Mutating a minibinder against an ESAT-6-like protein

The target is an ESAT-6-like protein from Actinomycetaceae: MSVFHVDSQQVALAATTADRSAASIRAEVAQMMSFLQGLEASWSGAAAQSFQSVLEQWRVTQAQVDESLSLISAHLQQASHTYAEAEQSATSLFG

The starting minibinder is: MRELISRKAEQEALSSTLISLLREIADDGDGDGGDQARILISMLRRQVSRQRRSLAEVRDALRKIA

Backbone model:
């Protein structure tokens, strides 16, 4: 076997890590947006207007990060199944 | 992973800009508005730190299978 330091459990853990990271990020963003809803009505001036513009860009970029993590998780889950099948085949040969 | 690293760099730059604007709002307002801006600065800094740690964990996990 050419992959001595990788097994399906390590790949599955990486998938879980990516998925958990995406979920944690999503929850933190939701908390911040809820807090902001209570604030925006009381802020005015040039700094507040600039903040709203930059915040919109930030939201888009954050969504792209979340999407990338989700794609990584999905790909790792598929790879985990492939490695698990290879491990089972090798175990059957010895067992 | 390269696309994720590039997106993260953009997000951190935008986060720094947001924090700078919040400091201006906090400095101009000594009342509830200023206190709320300081709370949001703390939330943004925590989010950046946690996201950086989470992405490092994903990167390390990917290195084990690459």
């Amino acid at each position: 076997m050419s992959v001595f330091h990788v097994d399906s459990q390590q790949v599955a853990l990486a998938a879980t890590t990516a998925d958990r990271s995406a979920a944690s990020i999503r929850a933190e963003v939701a908390q911040m947006m809820s807090f902001l809803q209570g604030l925006e009505a009381s802020w005015s001036g040039a700094a507040a207007q600039s903040f709203q513009s930059v915040l919109e860009q930030w939201r888009v970029t954050q969504a792209q990060v979340d999407e990338s993590l989700s794609l990584i998780s999905a790909h790792l889950q598929q790879a985990s199944h492939t490695y698990a099948e290879a491990e089972q085949s090798a175990t059957s040969l010895f067992g | 992973m390269r696309e994720l690293i590039s997106r993260k760099a953009e997000q951190e730059a935008l986060s720094s800009t947001l924090i700078s604007l919040l400091r201006e709002i906090a400095d101009d307002g000594d009342g509830d508005g200023g206190d709320q801006a300081r709370i949001l600065i703390s939330m943004l800094r925590r989010q950046v730190s946690r996201q950086r740690r989470s992405l490092a964990e994903v990167r390390d996990a990917l290195r084990k299978i690459a």

All structures here are predicted, and every binding outcome is computed from them rather than measured.

The first trial models Leu21Trp + Ile25Lys, which appears to impair binding. Binder Leu21 lies against target Ser50, Phe51 and Val54, whereas tryptophan keeps only Phe51. Lys25 still meets target Trp43 but loses Ala47. Added bulk or charge may fit this largely nonpolar patch poorly. The starting design remains the parent, the best design so far, on which the next trial builds.

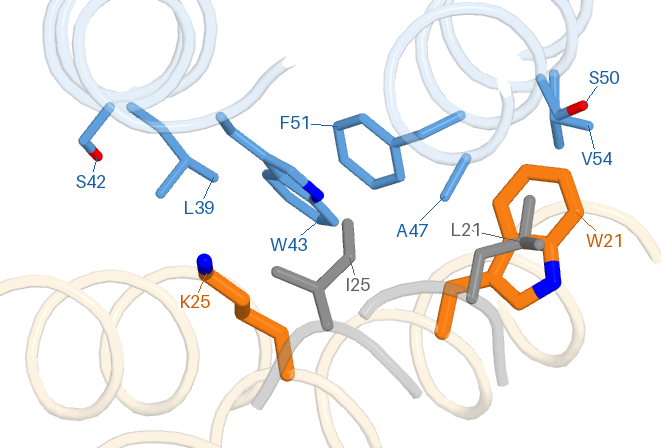
Leu21Trp + Ile25Lys near target Trp43, Ala47 and Phe51, with old side chains gray, new ones orange and target residues blue. Each close-up shows one of several predicted models, with close polar atoms joined by dashes; the text goes by what most predictions agree on, which may be fewer bonds.

With Glu57Arg + Leu62Met introduced, predicted affinity holds about steady. Binder position 57 only grazes target Thr17 with either charge. Further along the second helix, Met62 keeps target Ile72 but lets go of Leu76, apparently at little cost. The parent stays.

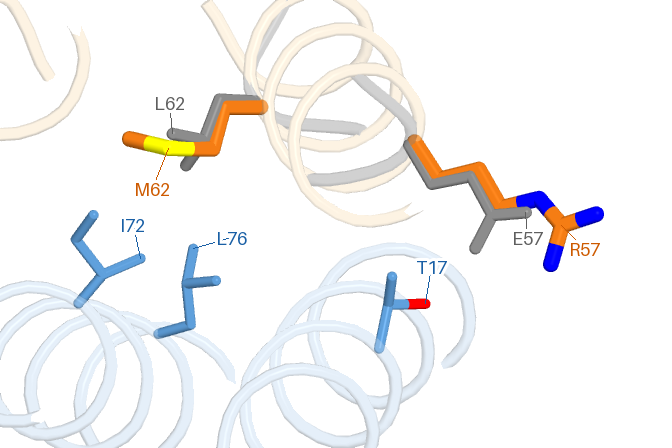
Glu57Arg + Leu62Met near target Thr17, Ile72 and Leu76.

Leu18Arg + Ile39Leu is expected to weaken the complex. In the binder's first helix, Leu18 sits against target Phe51, Val54, Leu55 and Trp58. Arginine gives up Phe51 and Leu55 and hydrogen-bonds to target Thr61 as the binder shifts position, suggesting that this hydrophobic site resists a charge. Leu39 also loses most of its contact with target Phe35. Neither mutation is kept.

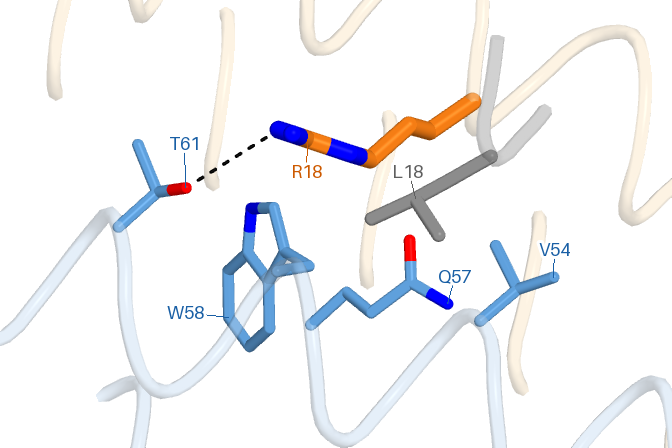
Leu18Arg near target Val54, Trp58 and Thr61, with the old binder laid onto the new pose.

For Lys8Met + Leu18Met, the computed verdict is favorable. Binder Lys8 hardly reaches target Val65, while methionine settles against it. Met18 retains leucine's partners, target Phe51, Val54, Leu55 and Trp58. Extra nonpolar contact at position 8 or a more adaptable fit at 18 could explain the gain. This design becomes the parent.

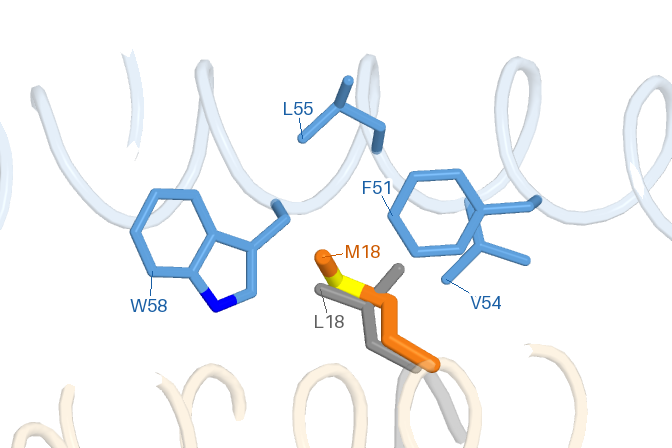
Leu18Met among target Phe51, Val54, Leu55 and Trp58.

Modeled next is Gln36Thr + Ala37Ser, which appears to impair binding. Binder Thr36 keeps target Phe35 and Leu39, and position 37 only brushes target Trp43 before and after. These contacts explain little, although binder Leu40 loses target Phe51, and both new residues are generally poorer helix formers. The parent is unchanged.

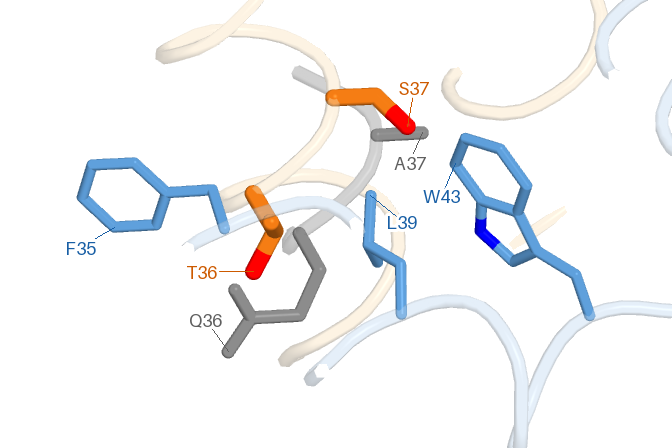
Gln36Thr + Ala37Ser near target Phe35, Leu39 and Trp43.

With Leu4Asn + Met18Gln, predicted affinity falls sharply. Binder Asn4 keeps target Ile72 and hydrogen-bonds to His75, but loses Ser68 and Leu69. Gln18 retains only target Trp58 from methionine's partners and bonds to Thr61. The binder shifts, as it does with Arg18, and the new hydrogen bonds seem a poor exchange for hydrophobic packing. Both mutations are dropped.

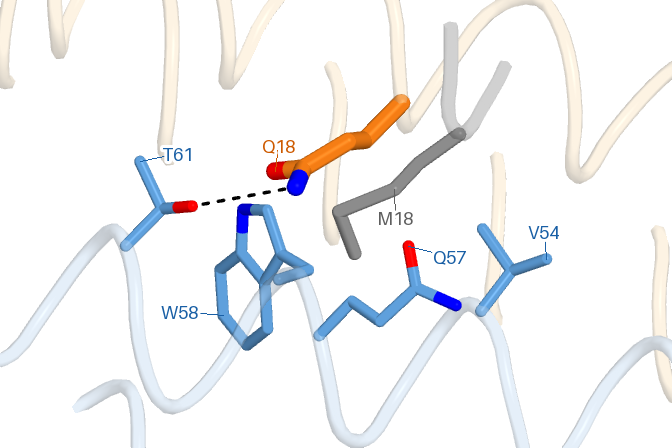
Met18Gln near target Val54, Trp58 and Thr61, with the old binder laid onto the new pose.

Gly29Ser + Ser49Arg is expected to strengthen the complex. Neither binder position, 29 in the connecting loop or 49 in the second helix, makes steady contact with the target before or after. Binder Ala37 now rests on target Trp43, so the effect may be indirect, perhaps through loop shape or helix stability. Both mutations pass into the new parent.

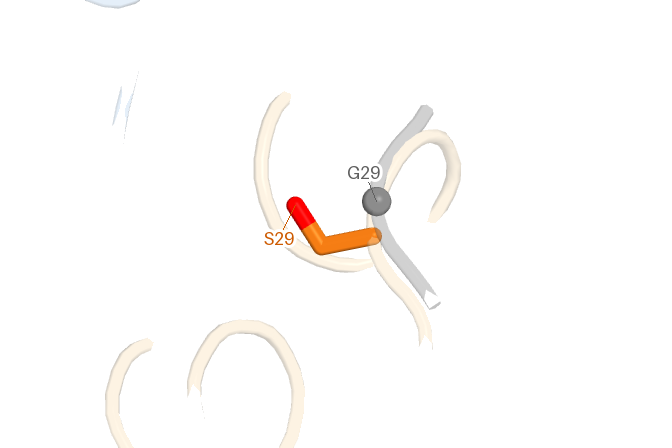
Gly29Ser, with no target residue close enough to be drawn.

For Thr17Met + Met43Tyr, the computed verdict is strongly unfavorable. Binder position 17 touches target Val54 either way. Binder Met43 spans target Gln31, Met32 and Phe35, but tyrosine keeps only Met32. A rigid ring may be unable to follow this surface as methionine does, though the pair leaves the blame uncertain. The parent stands.

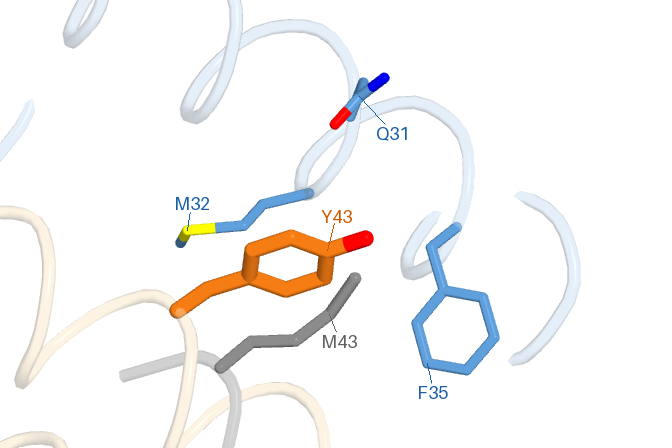
Met43Tyr near target Gln31, Met32 and Phe35.

The model of Arg7Ala + Leu21Ile appears to leave binding largely unaffected. Binder Ala7 still touches target Gln64 and Val65, suggesting that arginine's charged tip adds little. Ile21 preserves leucine's contacts with target Ala47, Ser50 and Phe51, as suits a similar hydrophobic side chain. The parent is retained.

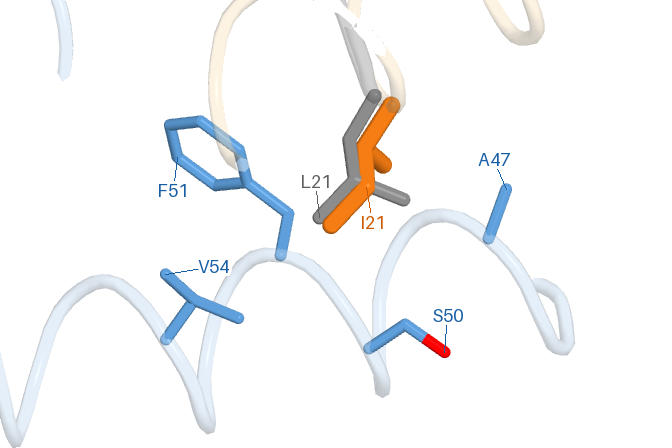
Leu21Ile near target Ala47, Ser50, Phe51 and Val54.

With Met8Leu + Met18Val, predicted affinity falls. Binder Leu8 has only a glancing contact with target Val65, and Val18 keeps target Phe51, Val54 and Trp58 but no longer reaches Leu55. Both replacements are hydrophobic yet shorter, so reach probably matters as well as chemistry. The methionines stay.

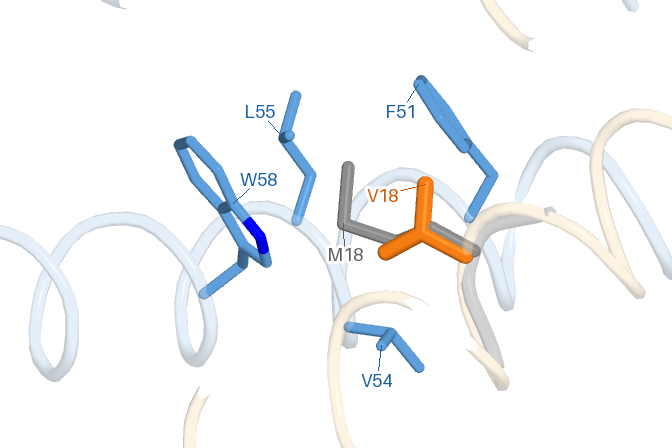
Met18Val near target Phe51, Val54, Leu55 and Trp58.

Arg50Asn + Ile65Leu is expected to leave the complex about as strong as before. Binder Asn50 trades arginine's salt bridge with target Glu28 for a hydrogen bond and keeps the bond to target Ser24, so a neutral polar group seems sufficient. Leu65, like isoleucine, lies on target Gln10 and Val11. The parent carries on unchanged.

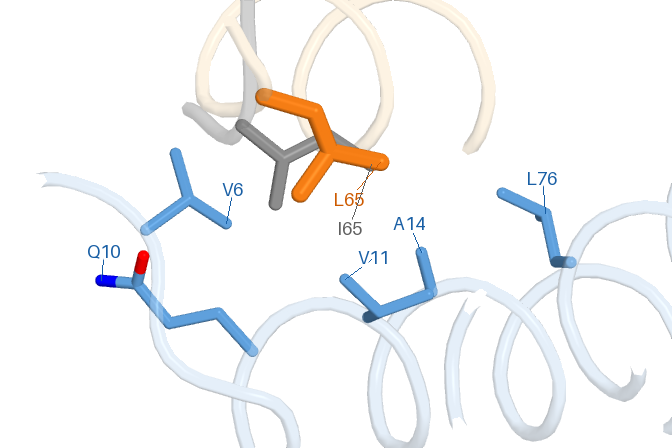
Ile65Leu near target Gln10, Val11 and Ala14.

For Ser15Tyr + Ile25Phe, the computed verdict is strongly unfavorable. Binder Tyr15 leans on target Trp58 but forfeits serine's hydrogen bond to it. Phe25 keeps target Trp43 and exchanges Ala47 and Ala48 for Leu39, while binder Gly33 loses its backbone hydrogen bond to that same tryptophan. Either ring may be too bulky, and neither is kept.

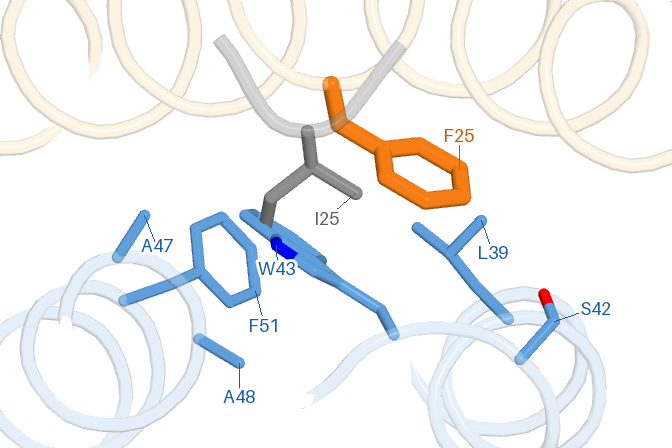
Ile25Phe near target Leu39, Trp43, Ala47 and Ala48.

Modeled here is Arg7Val + Leu21Tyr, which appears to have little effect on binding. Binder Val7 keeps target Gln64 and Val65, again without a charge. Tyr21 gives up target Ala47 for Val54 while holding Ser50 and Phe51. An aromatic ring can apparently fit here, so the first trial's loss may reflect tryptophan's larger size or the accompanying Lys25. The parent stays.

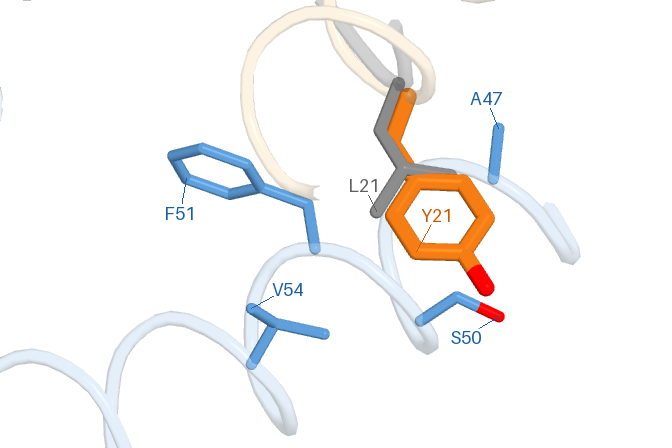
Leu21Tyr near target Ala47, Ser50, Phe51 and Val54.

With Gln11Asn + Gly33Lys, predicted affinity drops. The shorter Asn11 keeps target Thr61 and Gln62 but loses both glutamine's packing on target Trp58 and its hydrogen bond to that residue's backbone. Binder Lys33 touches target Ser42 and Trp43, bonding to the Ser42 backbone in place of glycine's bond to Trp43. Either change could be responsible, and both are discarded.

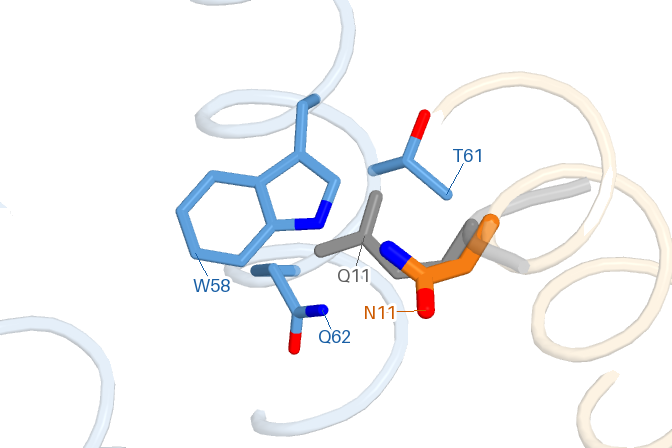
Gln11Asn near target Trp58, Thr61 and Gln62.

Met1Ile + Gln36Met is expected to weaken the complex greatly. The binder's first residue scarcely meets target Ile72 in either form, and Met36 keeps target Phe35 and Leu39. These contacts do not explain the drop, though nearby binder Gly33 loses its bond to target Trp43. The parent remains.

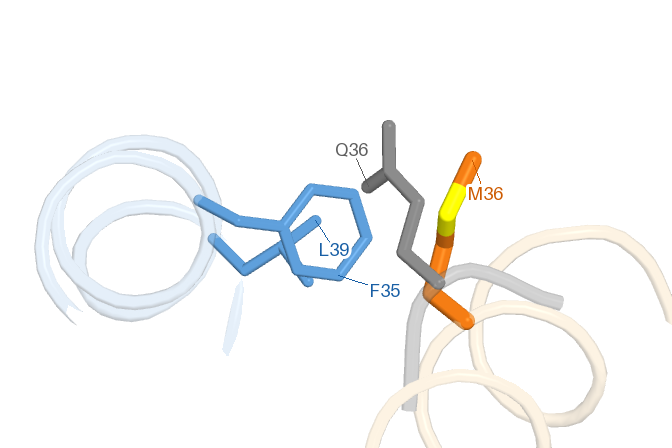
Gln36Met beside target Phe35 and Leu39.

For Met1Leu + Leu4Ala, the computed verdict is strongly unfavorable. Binder position 1 remains marginal, but position 4 goes from covering target Ser68, Leu69 and Ile72 to just skimming Ser68. Binder Met8 also loses target Val65. Together with the Asn4 trial, this suggests that leucine anchors the start of the first helix. The mutations are set aside.

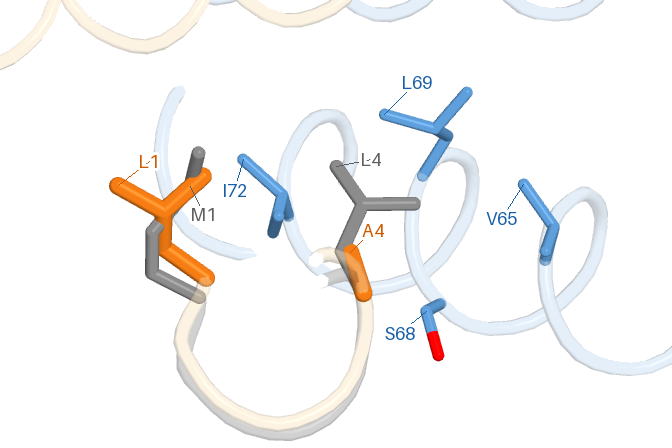
Met1Leu + Leu4Ala near target Val65, Ser68, Leu69 and Ile72.

The model of Gln11Arg + Leu44Phe appears to impair binding severely. Binder Arg11 keeps target Trp58, Thr61 and Gln62 but, like Asn11, lacks the hydrogen bond to the Trp58 backbone. Binder Phe44 meets target Met32 and Trp58 as leucine does. The missing bond or crowding around the target tryptophan may be the cause. The parent is kept.

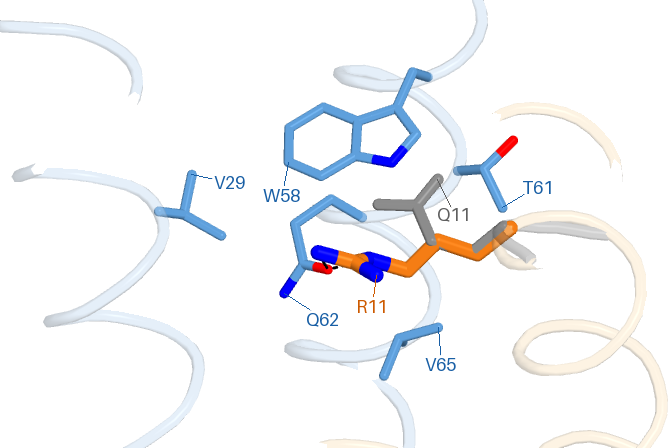
Gln11Arg near target Trp58, Thr61 and Gln62.

With Gln51Arg + Leu62Ile, predicted affinity falls. Binder Arg51 preserves contact with target Ile25 and the hydrogen bond to Gln62, while Ile62 stays on target Leu76. The losses lie elsewhere: binder Leu44 parts from target Trp58, and binder Gln47 from target Met32. The longer arginine may unsettle this stretch of helix. Neither mutation advances.

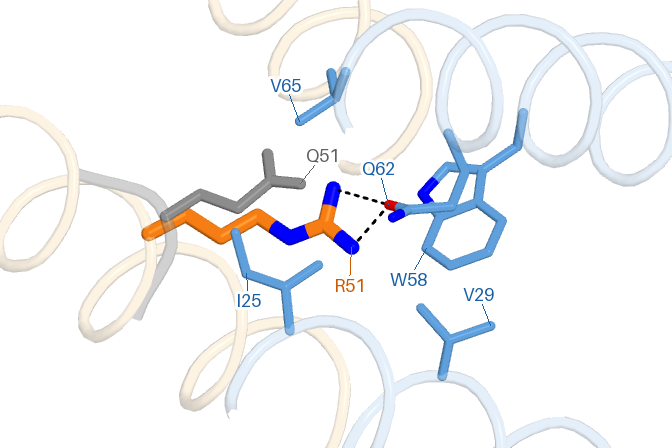
Gln51Arg near target Ile25, Trp58 and Gln62.

Leu21Gln + Glu57Arg is expected to weaken the complex greatly. Binder Gln21 hydrogen-bonds to target Ser50 and touches Phe51 and Val54, but loses Ala47. Arg57 again only grazes target Thr17. Since it appears harmless in an earlier pairing, the likelier cause is a polar amide on the hydrophobic patch. The parent stands.

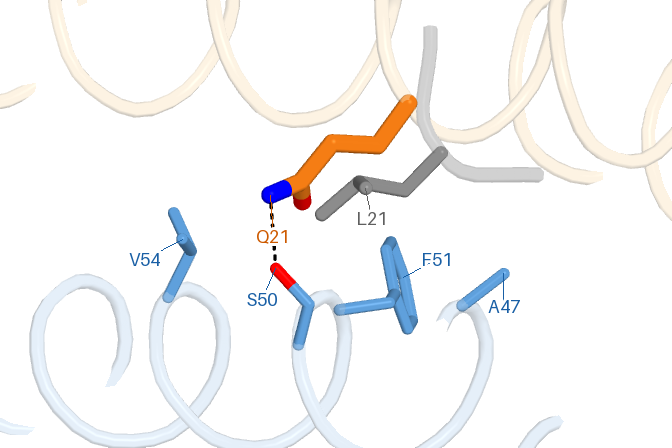
Leu21Gln near target Ala47, Ser50, Phe51 and Val54.

The best design overall carries Lys8Met + Leu18Met + Gly29Ser + Ser49Arg. Its interface is modeled confidently, and it is predicted to bind far better than the starting design: MRELISRMAEQEALSSTMISLLREIADDSDGDGGDQARILISMLRRQVRRQRRSLAEVRDALRKIA

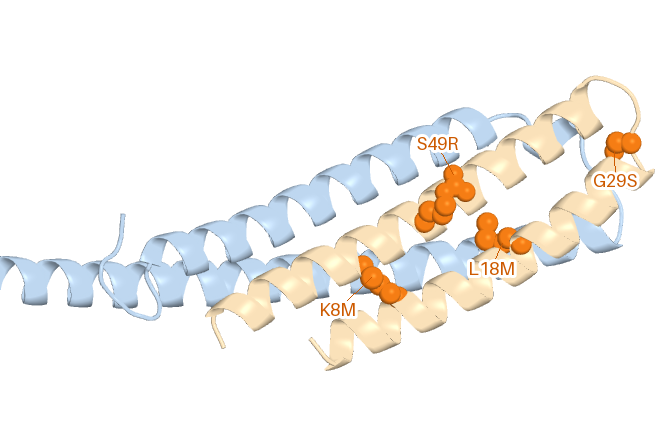
The final complex, with the target pale blue, the binder pale orange and side chains that differ from the start as orange spheres.

Although paired mutations leave individual effects uncertain, the predictions favor a run of hydrophobic side chains along the binder's first helix: Leu4 on target Leu69 and Ile72, Met8 on Val65, Met18 among Phe51, Val54, Leu55 and Trp58, and Ile25 beside Trp43. Binder position 21 accepts leucine, isoleucine or tyrosine. On the second helix, flexible Met43 and Leu44 cover target Met32. The favored polar residues are binder Gln11 and Ser15, bonding to target Trp58, and Gln51, bonding to target Gln62. Binder Gly33 and Gln36 are best retained, as are Ser29 and Arg49 away from the interface, while positions 7, 50, 57 and 65 seem more forgiving.

The predictions disfavor amides at binder positions 4, 18 and 21, charges at 11, 18 and 25, shorter side chains at 4, 8, 11 and 18, and aromatic rings at 15, 25, 43 and 44. Above all, they favor close nonpolar packing over trading it for new hydrogen bonds.